Side-chain changes in a minibinder against a YopX domain protein

The target is a YopX protein domain-containing protein from Bacilli.

Target sequence: MVIVKKVNWIDEDSGEADVLLFDGMYSIESFCSDCNISEGDVFLDTLYGFNVRDIVKSFNKEYEIGKENNGYHIQGQLVDKERKILQIGGFKIDLSEGDIPKDIKQNDYIEVDISRVDIY

Starting binder sequence: MIYKIADNIFLYSDADRDRFIVDVYDEEGELYRFAIELEGKPPVEPDIISPESLEKVREMVAKLR

Backbone model:
């Protein structure tokens, strides 16, 4: 179950905020524009990967999130290859901007670099 | 740095994870991608790379360490 742990407003006039999401084990900071989200809310939506790079099949069947200088390095499961949906813990991330190598199949584990995670 | 091994084969460093990434494009332009781990590696090789081309990749990796 994913909850909104914190909302840090960047620009209240535009509704831009940094939103900290937490699933009990993993945390993701997400950018939200026109934000109508409150702390303590249950978050049910699919997140969006901005500037998706270097999708590669993972030999390890494990979840992992690493925060890096240029965003996130994520290891997770490709639960919907057609829609390019990555699952990492309780989070789902749309990877539509990325190229899925042909050797990756439905439910394979993958690694990916994402510059930012967005709430739309 | 991206290193061109062949017209359809490219190699680049993933230094934060101590490995190299190999991109191989088939005749239809479809991407295949695998990693060459510098230590503690599982064997993962797509069928689309010839042994001769893979040897060239491994030689370049050895030079770059």
């Amino acid at each position: 179950m994913v909850i909104v742990k914190k909302v840090n407003w960047i620009d209240e006039d535009s509704g831009e905020a940094d939103v900290l999401l937490f699933d009990g084990m993993y945390s993701i900071e997400s950018f939200c524009s026109d934000c109508n989200i409150s702390e303590g809310d249950v978050f049910l939506d699919t997140l969006y990967g901005f500037n998706v790079r270097d999708i590669v099949k993972s030999f390890n069947k494990e979840y992992e999130i690493g925060k890096e200088n240029n965003g996130y390095h994520i290891q997770g499961q490709l639960v919907d290859k057609e829609r390019k949906i990555l699952q990492i813990g309780g989070f789902k991330i749309d990877l539509s901007e990325g190229d899925i190598p042909k050797d990756i199949k439905q439910n394979d584990y993958i690694e990916v670099d994402i510059s930012r995670v967005d709430i739309y | 740095m991206i290193y061109k091994i062949a017209d359809n084969i490219f190699l680049y460093s993933d230094a934060d994870r101590d490995r190299f990434i190999v991109d191989v494009y088939d005749e239809e332009g479809e991407l295949y991608r695998f990693a060459i781990e510098l230590e503690g590696k599982p064997p993962v090789e797509p069928d689309i790379i010839s042994p001769e081309s893979l040897e060239k990749v491994r030689e370049m990796v050895a030079k770059l360490r």

All structures and binding effects described here are computed predictions, not experimental measurements.

When R17K is introduced into the starting binder, our first working design, predicted binding is weakened. From a binder loop, R17 forms salt bridges with the target's E68 and D113 and rests against its H73. With lysine there, the binder cannot be placed reliably. Lysine keeps the positive charge, so the site probably also needs arginine's broad, flat guanidinium group, which can span carboxylates and lie against a ring. R17 stays.

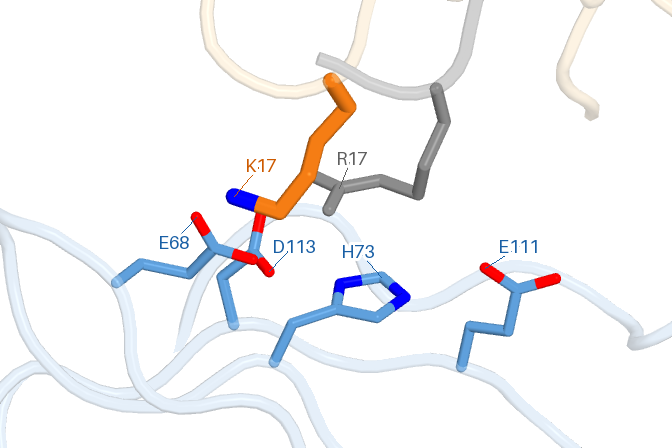
R17K near target E68, H73, E111 and D113, with the old side chain in gray, the new one in orange and target residues in blue. Only one of the repeated predictions is pictured each time, with dashes for its possible hydrogen bonds; a bond that most other predictions lack is treated as absent in the text.

The paired changes R17L and R33L compromise predicted affinity. R33, on the binder's fourth strand, lies against target D54, V56 and P101 and hydrogen-bonds to the backbone of target I55. Leucine can reproduce neither that bond nor the salt bridges of R17, and no dependable bound structure emerges. Either loss could be responsible, and both arginines are kept.

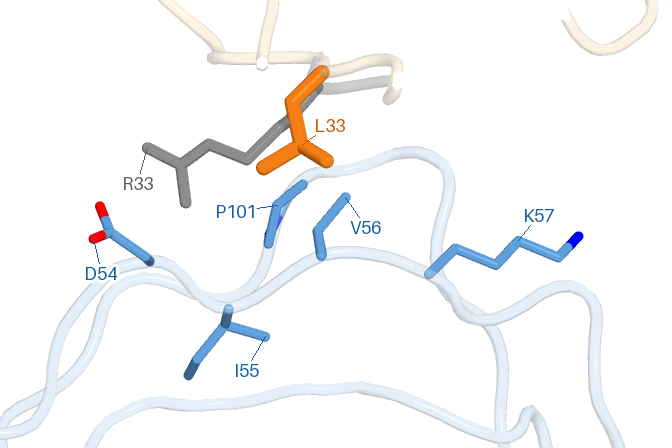
R33L, with the variant laid onto the earlier design's pose, beside target D54, I55, V56, K57 and P101.

The variant carrying R19H and P42M is predicted to engage the target less strongly than the working design does. R19, on the binder's third strand, makes a salt bridge with target E111, while loop residue P42 has no lasting contact. The variant's placement is uncertain. A shorter, mostly uncharged histidine would probably lose the bridge, but replacing proline could also loosen the loop. Neither change is kept.

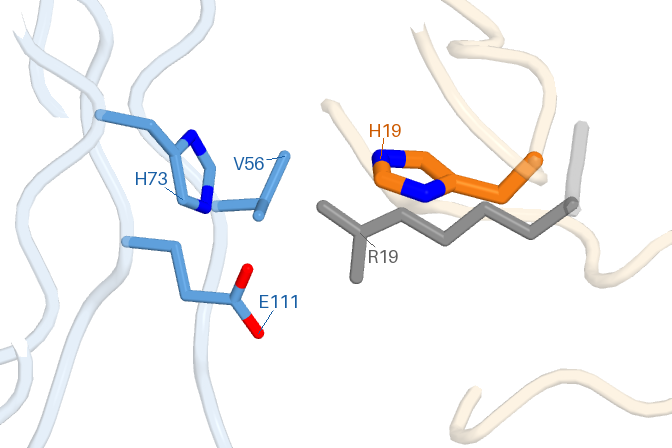
R19H with target V56, H73 and E111.

Incorporating D16V is expected to leave affinity about where it is. The binder's loop residue D16 sits close to target E68, putting negative charges side by side. Valine removes that pairing but only grazes E68. Relieving an apparent repulsion seems insufficient by itself here, and the working design is unchanged.

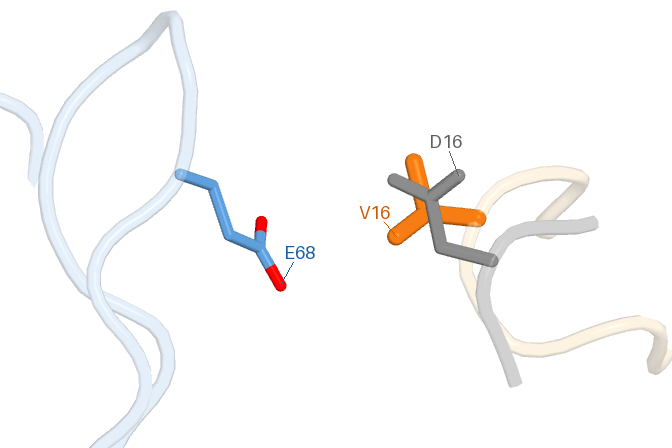
D16V beside target E68.

The variant with D16R and I48F is set against the working design, and its predicted binding is far superior. Binder R16 now forms a salt bridge with target E68, turning like charges into an attraction. In another binder loop, F48 reaches target D103, whereas isoleucine had no consistent contact. Both new interactions plausibly help, though their shares cannot be separated. This variant becomes the working design.

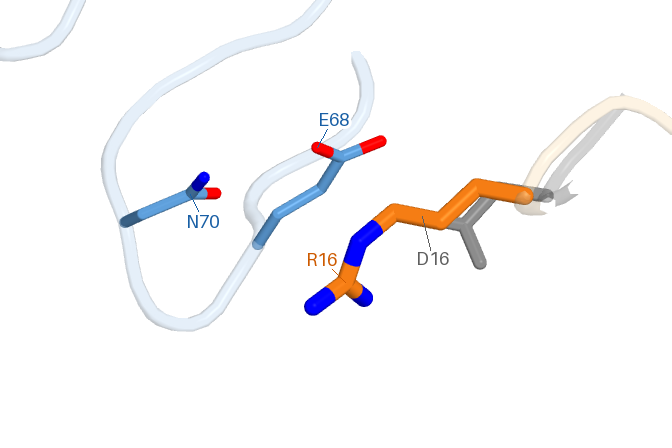
D16R with target E68 and N70.

When L31F and Y32N are introduced together, modelled binding is essentially unchanged. Both sit on the binder's fourth strand. F31 keeps leucine's contact with target P101 and its backbone-to-backbone hydrogen bond with target K102, and also reaches target D99. N32 still lies against K102 and D103 and adds a hydrogen bond to the D103 backbone. The extra contacts bring no evident gain, so the pair is not carried forward.

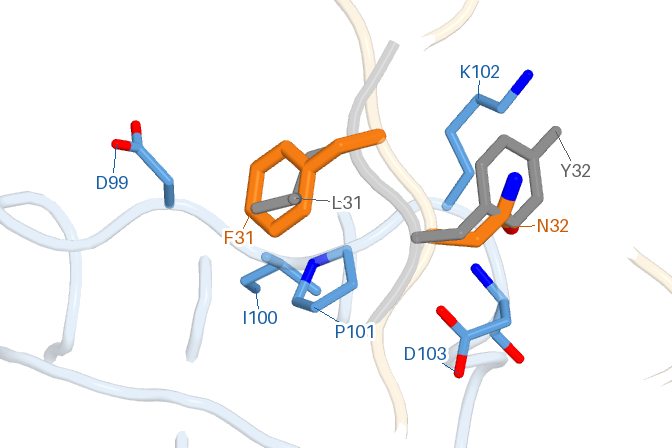
L31F and Y32N along target D99, I100, P101, K102 and D103.

The R33Y change severely compromises predicted affinity. In the working design, R33 hydrogen-bonds to the backbone of target I55, lies over target V56 and P101, and bonds through its own backbone to target D103. The tyrosine variant has no trustworthy bound arrangement. This single change shows that position 33 matters in its own right, probably because a rigid aromatic ring cannot mimic arginine's flexible stem and charged, hydrogen-donating tip. R33 stays.

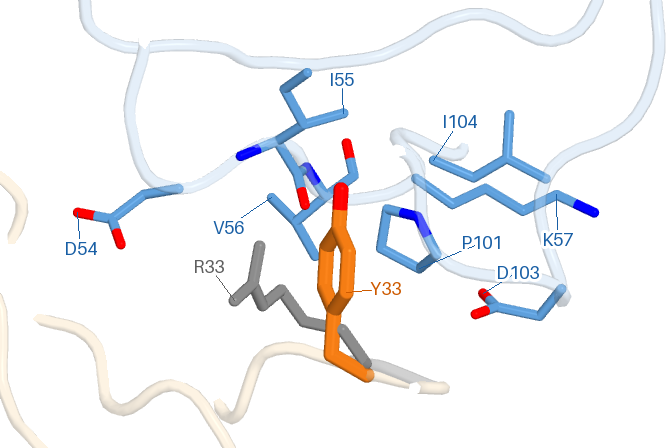
R33Y, overlaid on the earlier design's pose, with target D54, I55, V56, K57, P101, D103 and I104.

The Y12E variant is predicted to engage the target about as strongly as the working design does. Y12, on the binder's second strand, touches target D54 and hydrogen-bonds to it. Glutamate instead puts a negative charge beside D54, while binder D14 no longer sits near the like-charged target D113. These effects may offset each other, or Y12 may simply contribute little. Tyrosine is retained.

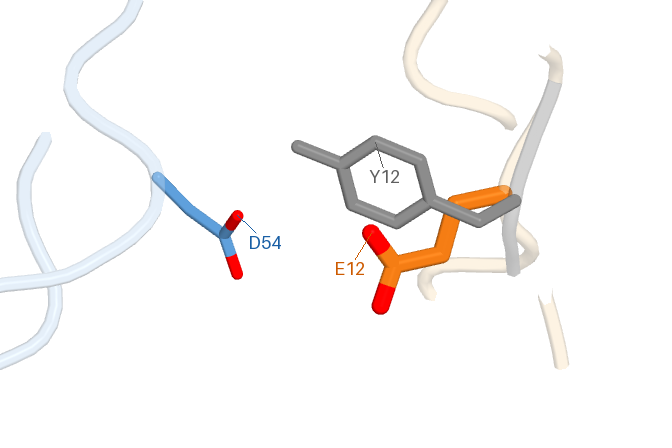
Y12E beside target D54.

Incorporating L31D and Y32Q is expected to reduce affinity sharply. Binder D31 preserves the backbone hydrogen bond with target K102 but loses leucine's contact with target P101, while Q32 touches K102 and D103 much as tyrosine does. Elsewhere, binder Y12 stops resting on target D54, and binder D14 is no longer near target D113. A likely cause is the exchange of a nonpolar contact for a carboxylate beside an already acidic target loop, although Y32Q may contribute. Both changes are dropped.

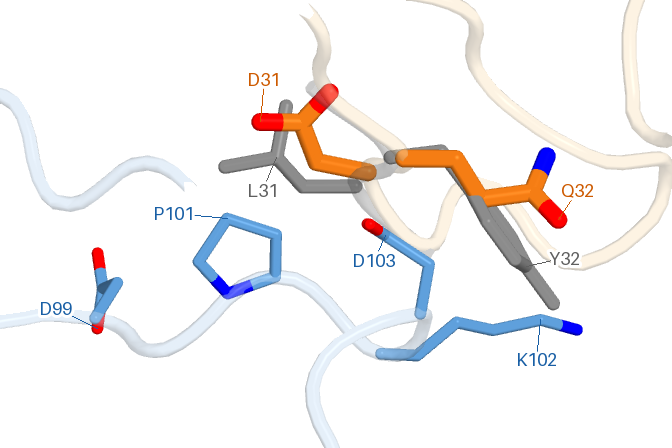
L31D and Y32Q with target D99, P101, K102 and D103.

The variant with L31F alone is set against the working design, and its computed binding is indistinguishable. The ring keeps the contact with target P101 and extends to target D99 and I100, with the backbone bond to K102 intact. Together with the earlier variants, this suggests that position 31 needs to cover the proline and that leucine is already large enough. L31 remains.

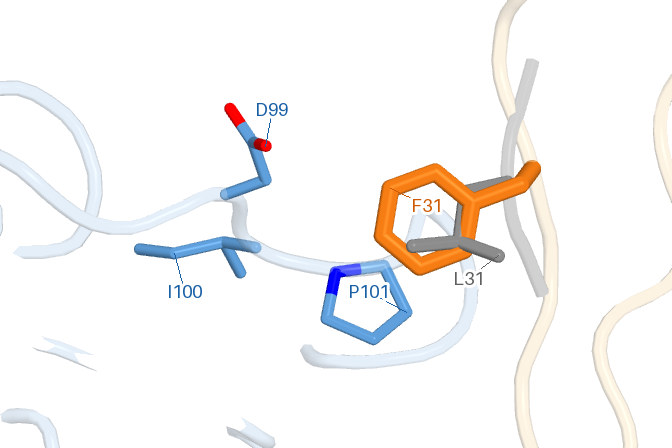
L31F with target D99, I100 and P101.

When I21L is introduced into the working design, predicted binding improves. I21, on the binder's third strand, makes no persistent contact with the target, whereas leucine settles against target D54 and V56. The two side chains are the same size, but leucine branches farther from the backbone, which probably brings its methyl groups within reach of this surface. I21L is carried forward.

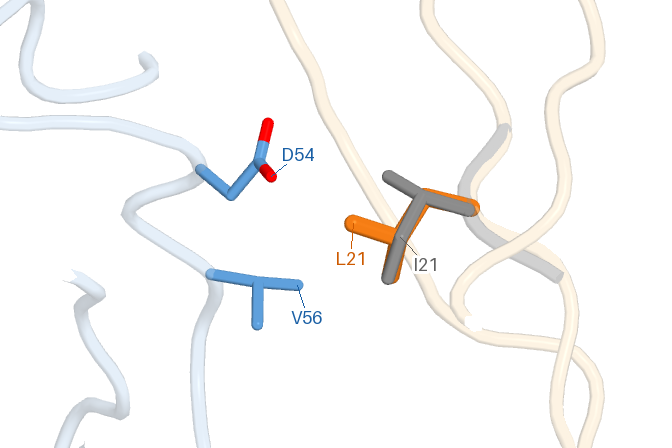
I21L with target D54 and V56.

The combination of L21E and F48Y greatly compromises predicted affinity. In the working design, L21 meets target D54 and V56 and F48 meets target D103, but the variant's contacts cannot be assigned with confidence. Glutamate would bring a negative charge to an aspartate and a nonpolar valine, a plausible mismatch. The effect of the added hydroxyl at binder position 48 is unresolved, and neither change is adopted.

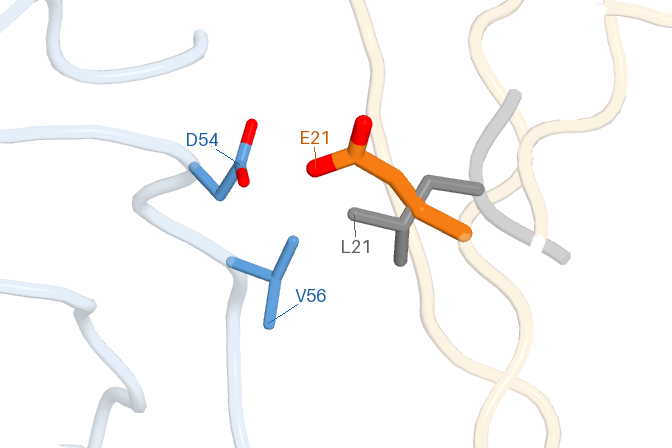
L21E with target D54 and V56.

The variant with R16Y and F34W is modelled as engaging the target far less strongly than the working design does. Binder Y16 gives up the salt bridge to target E68 and spreads across target E68, H73 and D113, the partners of binder R17. R17 in turn loses its bridges to E68 and D113 and pairs with target E64 and E111. On the binder's fourth strand, position 34 only brushes target V56 with either ring. Tyrosine may be crowding R17 out of its preferred site, though a cost from the bulkier tryptophan cannot be excluded. The working design stands.

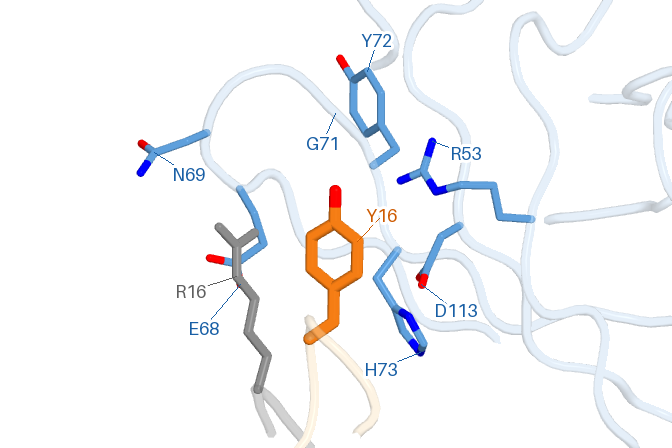
R16Y among target R53, E68, N69, G71, Y72, H73 and D113.

Incorporating L31A and F48I is predicted to reduce affinity steeply. Both changes shrink binder side chains, and the resulting complex is too uncertain to read. Alanine is probably too short to cover target P101, and isoleucine restores the starting residue at position 48, which lacked phenylalanine's contact with target D103. Either could account for the decline, so L31 and F48 are kept.

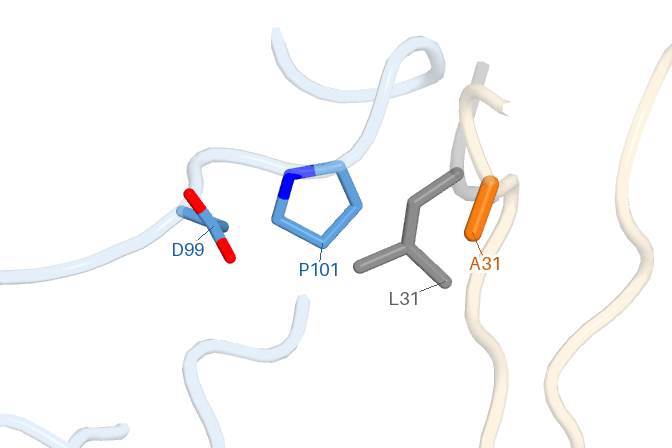
L31A with target D99 and P101.

The variant with R17L and R33A is set against the working design, and its predicted binding is far inferior. Binder R17 here hydrogen-bonds to target H73 as well as bridging E68 and D113, and leucine can do neither. Alanine removes most of the side chain with which binder R33 reaches target D54, I55, V56 and P101. No convincing placement is found, consistent with the loss of anchors on separate patches. The variant is set aside.

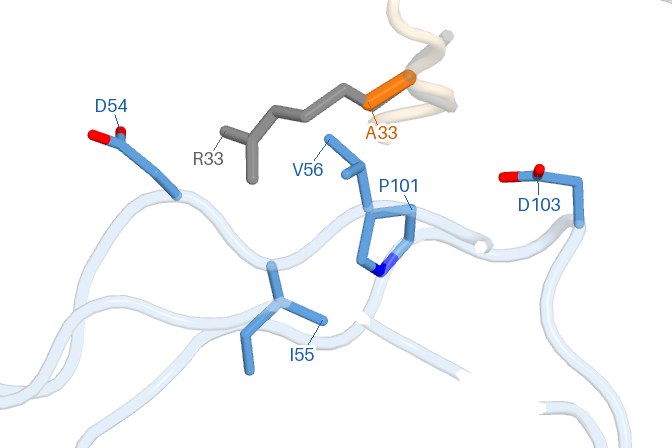
R33A with target D54, I55, V56, P101 and D103.

When L21N and R33K are introduced, modelled binding is greatly weakened. Binder L21 and R33 both lie against target D54 and V56, so the changes fall on a shared patch, and the variant's binding geometry is unresolved. Asparagine is a more polar partner for valine, while lysine may not reproduce arginine's bond to the target I55 backbone. Conserving charge is not enough in this pairing, and both changes are discarded.

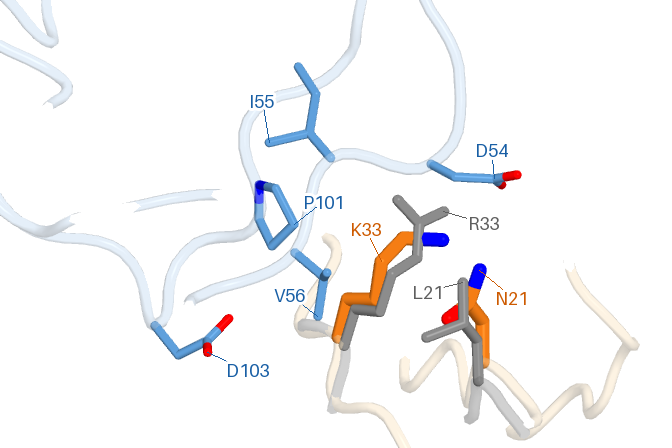
L21N and R33K with target D54, I55, V56, P101 and D103.

The changes Y32M and P43V together boost predicted affinity. On the binder's fourth strand, M32 keeps tyrosine's contact with target D103 but leaves target K102, which now forms a salt bridge with binder D26. In a binder loop, V43 lightly touches target F59, where proline had no regular contact, and its neighbor V44 comes to rest on that ring. A slimmer methionine may free the lysine, and removing proline may let the loop adjust, but neither change is tested alone. Both enter the working design.

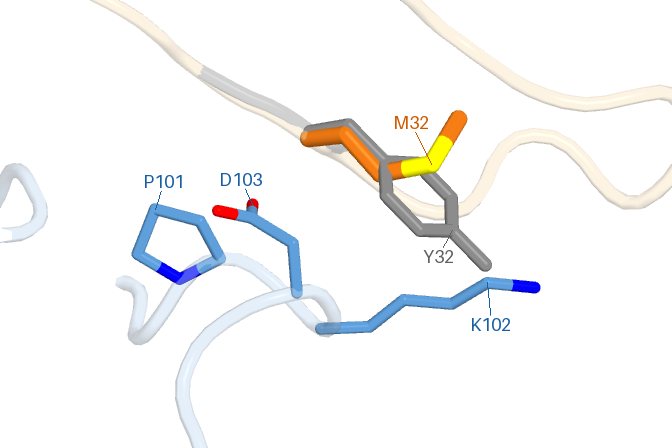
Y32M with target P101, K102 and D103.

The variant with R17Y and F48R is predicted to engage the target far less strongly than the working design does. Tyrosine lacks the charge with which binder R17 holds target E68 and D113. Arginine at binder position 48 might seem a natural partner for target D103, but it sacrifices the ring that lies there, and no reliable structure is available to show a new pairing. The loss at position 17 fits the earlier variants, while F48R cannot be judged separately. Neither is kept.

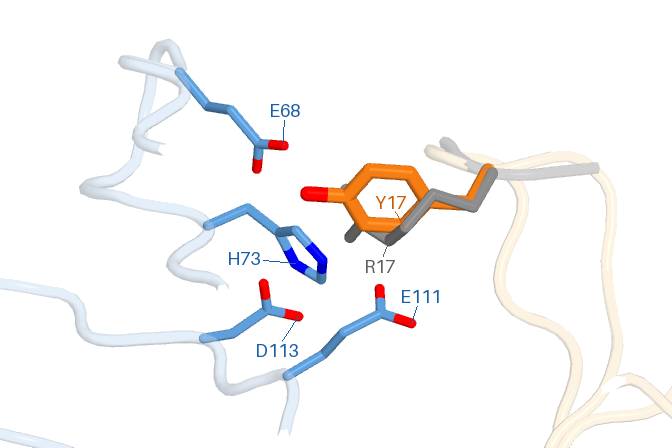
R17Y, placed onto the earlier design's pose, with target E68, H73, E111 and D113.

The best design in the series carries D16R, I21L, Y32M, P43V and I48F. Its predicted binding is far better than that of the starting binder, and its interface is modelled with confidence.

Final binder sequence: MIYKIADNIFLYSDARRDRFLVDVYDEEGELMRFAIELEGKPVVEPDFISPESLEKVREMVAKLR

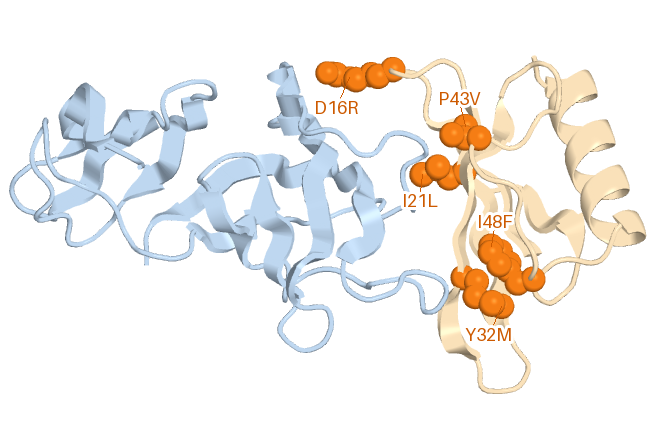
The whole final complex, with the target in pale blue, the binder in pale orange and side chains that differ from the start as orange spheres.

Against this target, the predictions most clearly favor arginine at binder positions 17 and 33, where even a single replacement is costly. R17 joins target E68, H73 and D113, while R33 lies across target D54, V56 and P101 and bonds to the I55 backbone. Arginines at binder positions 16 and 19, facing target E68 and E111, are also favored, although that evidence comes from paired changes.

Around these charges, the predictions favor nonpolar binder side chains of suitable shape: leucine at 21 against target D54 and V56, and leucine or phenylalanine at 31 over target P101, alongside the backbone bond to K102. With less certainty about their individual roles, they also favor binder F48 and M32 against target D103, and binder V43 next to the contact between V44 and target F59. Binder position 12 appears more tolerant.

The changes to avoid are replacing the anchoring arginines, even with lysine, and probably also putting acidic or polar residues at binder position 21, acidic or very small ones at 31, or a large ring at 16 that could displace R17. Extra contacts alone do not ensure better predicted binding, so each change should be judged by what it does to its neighbors as well.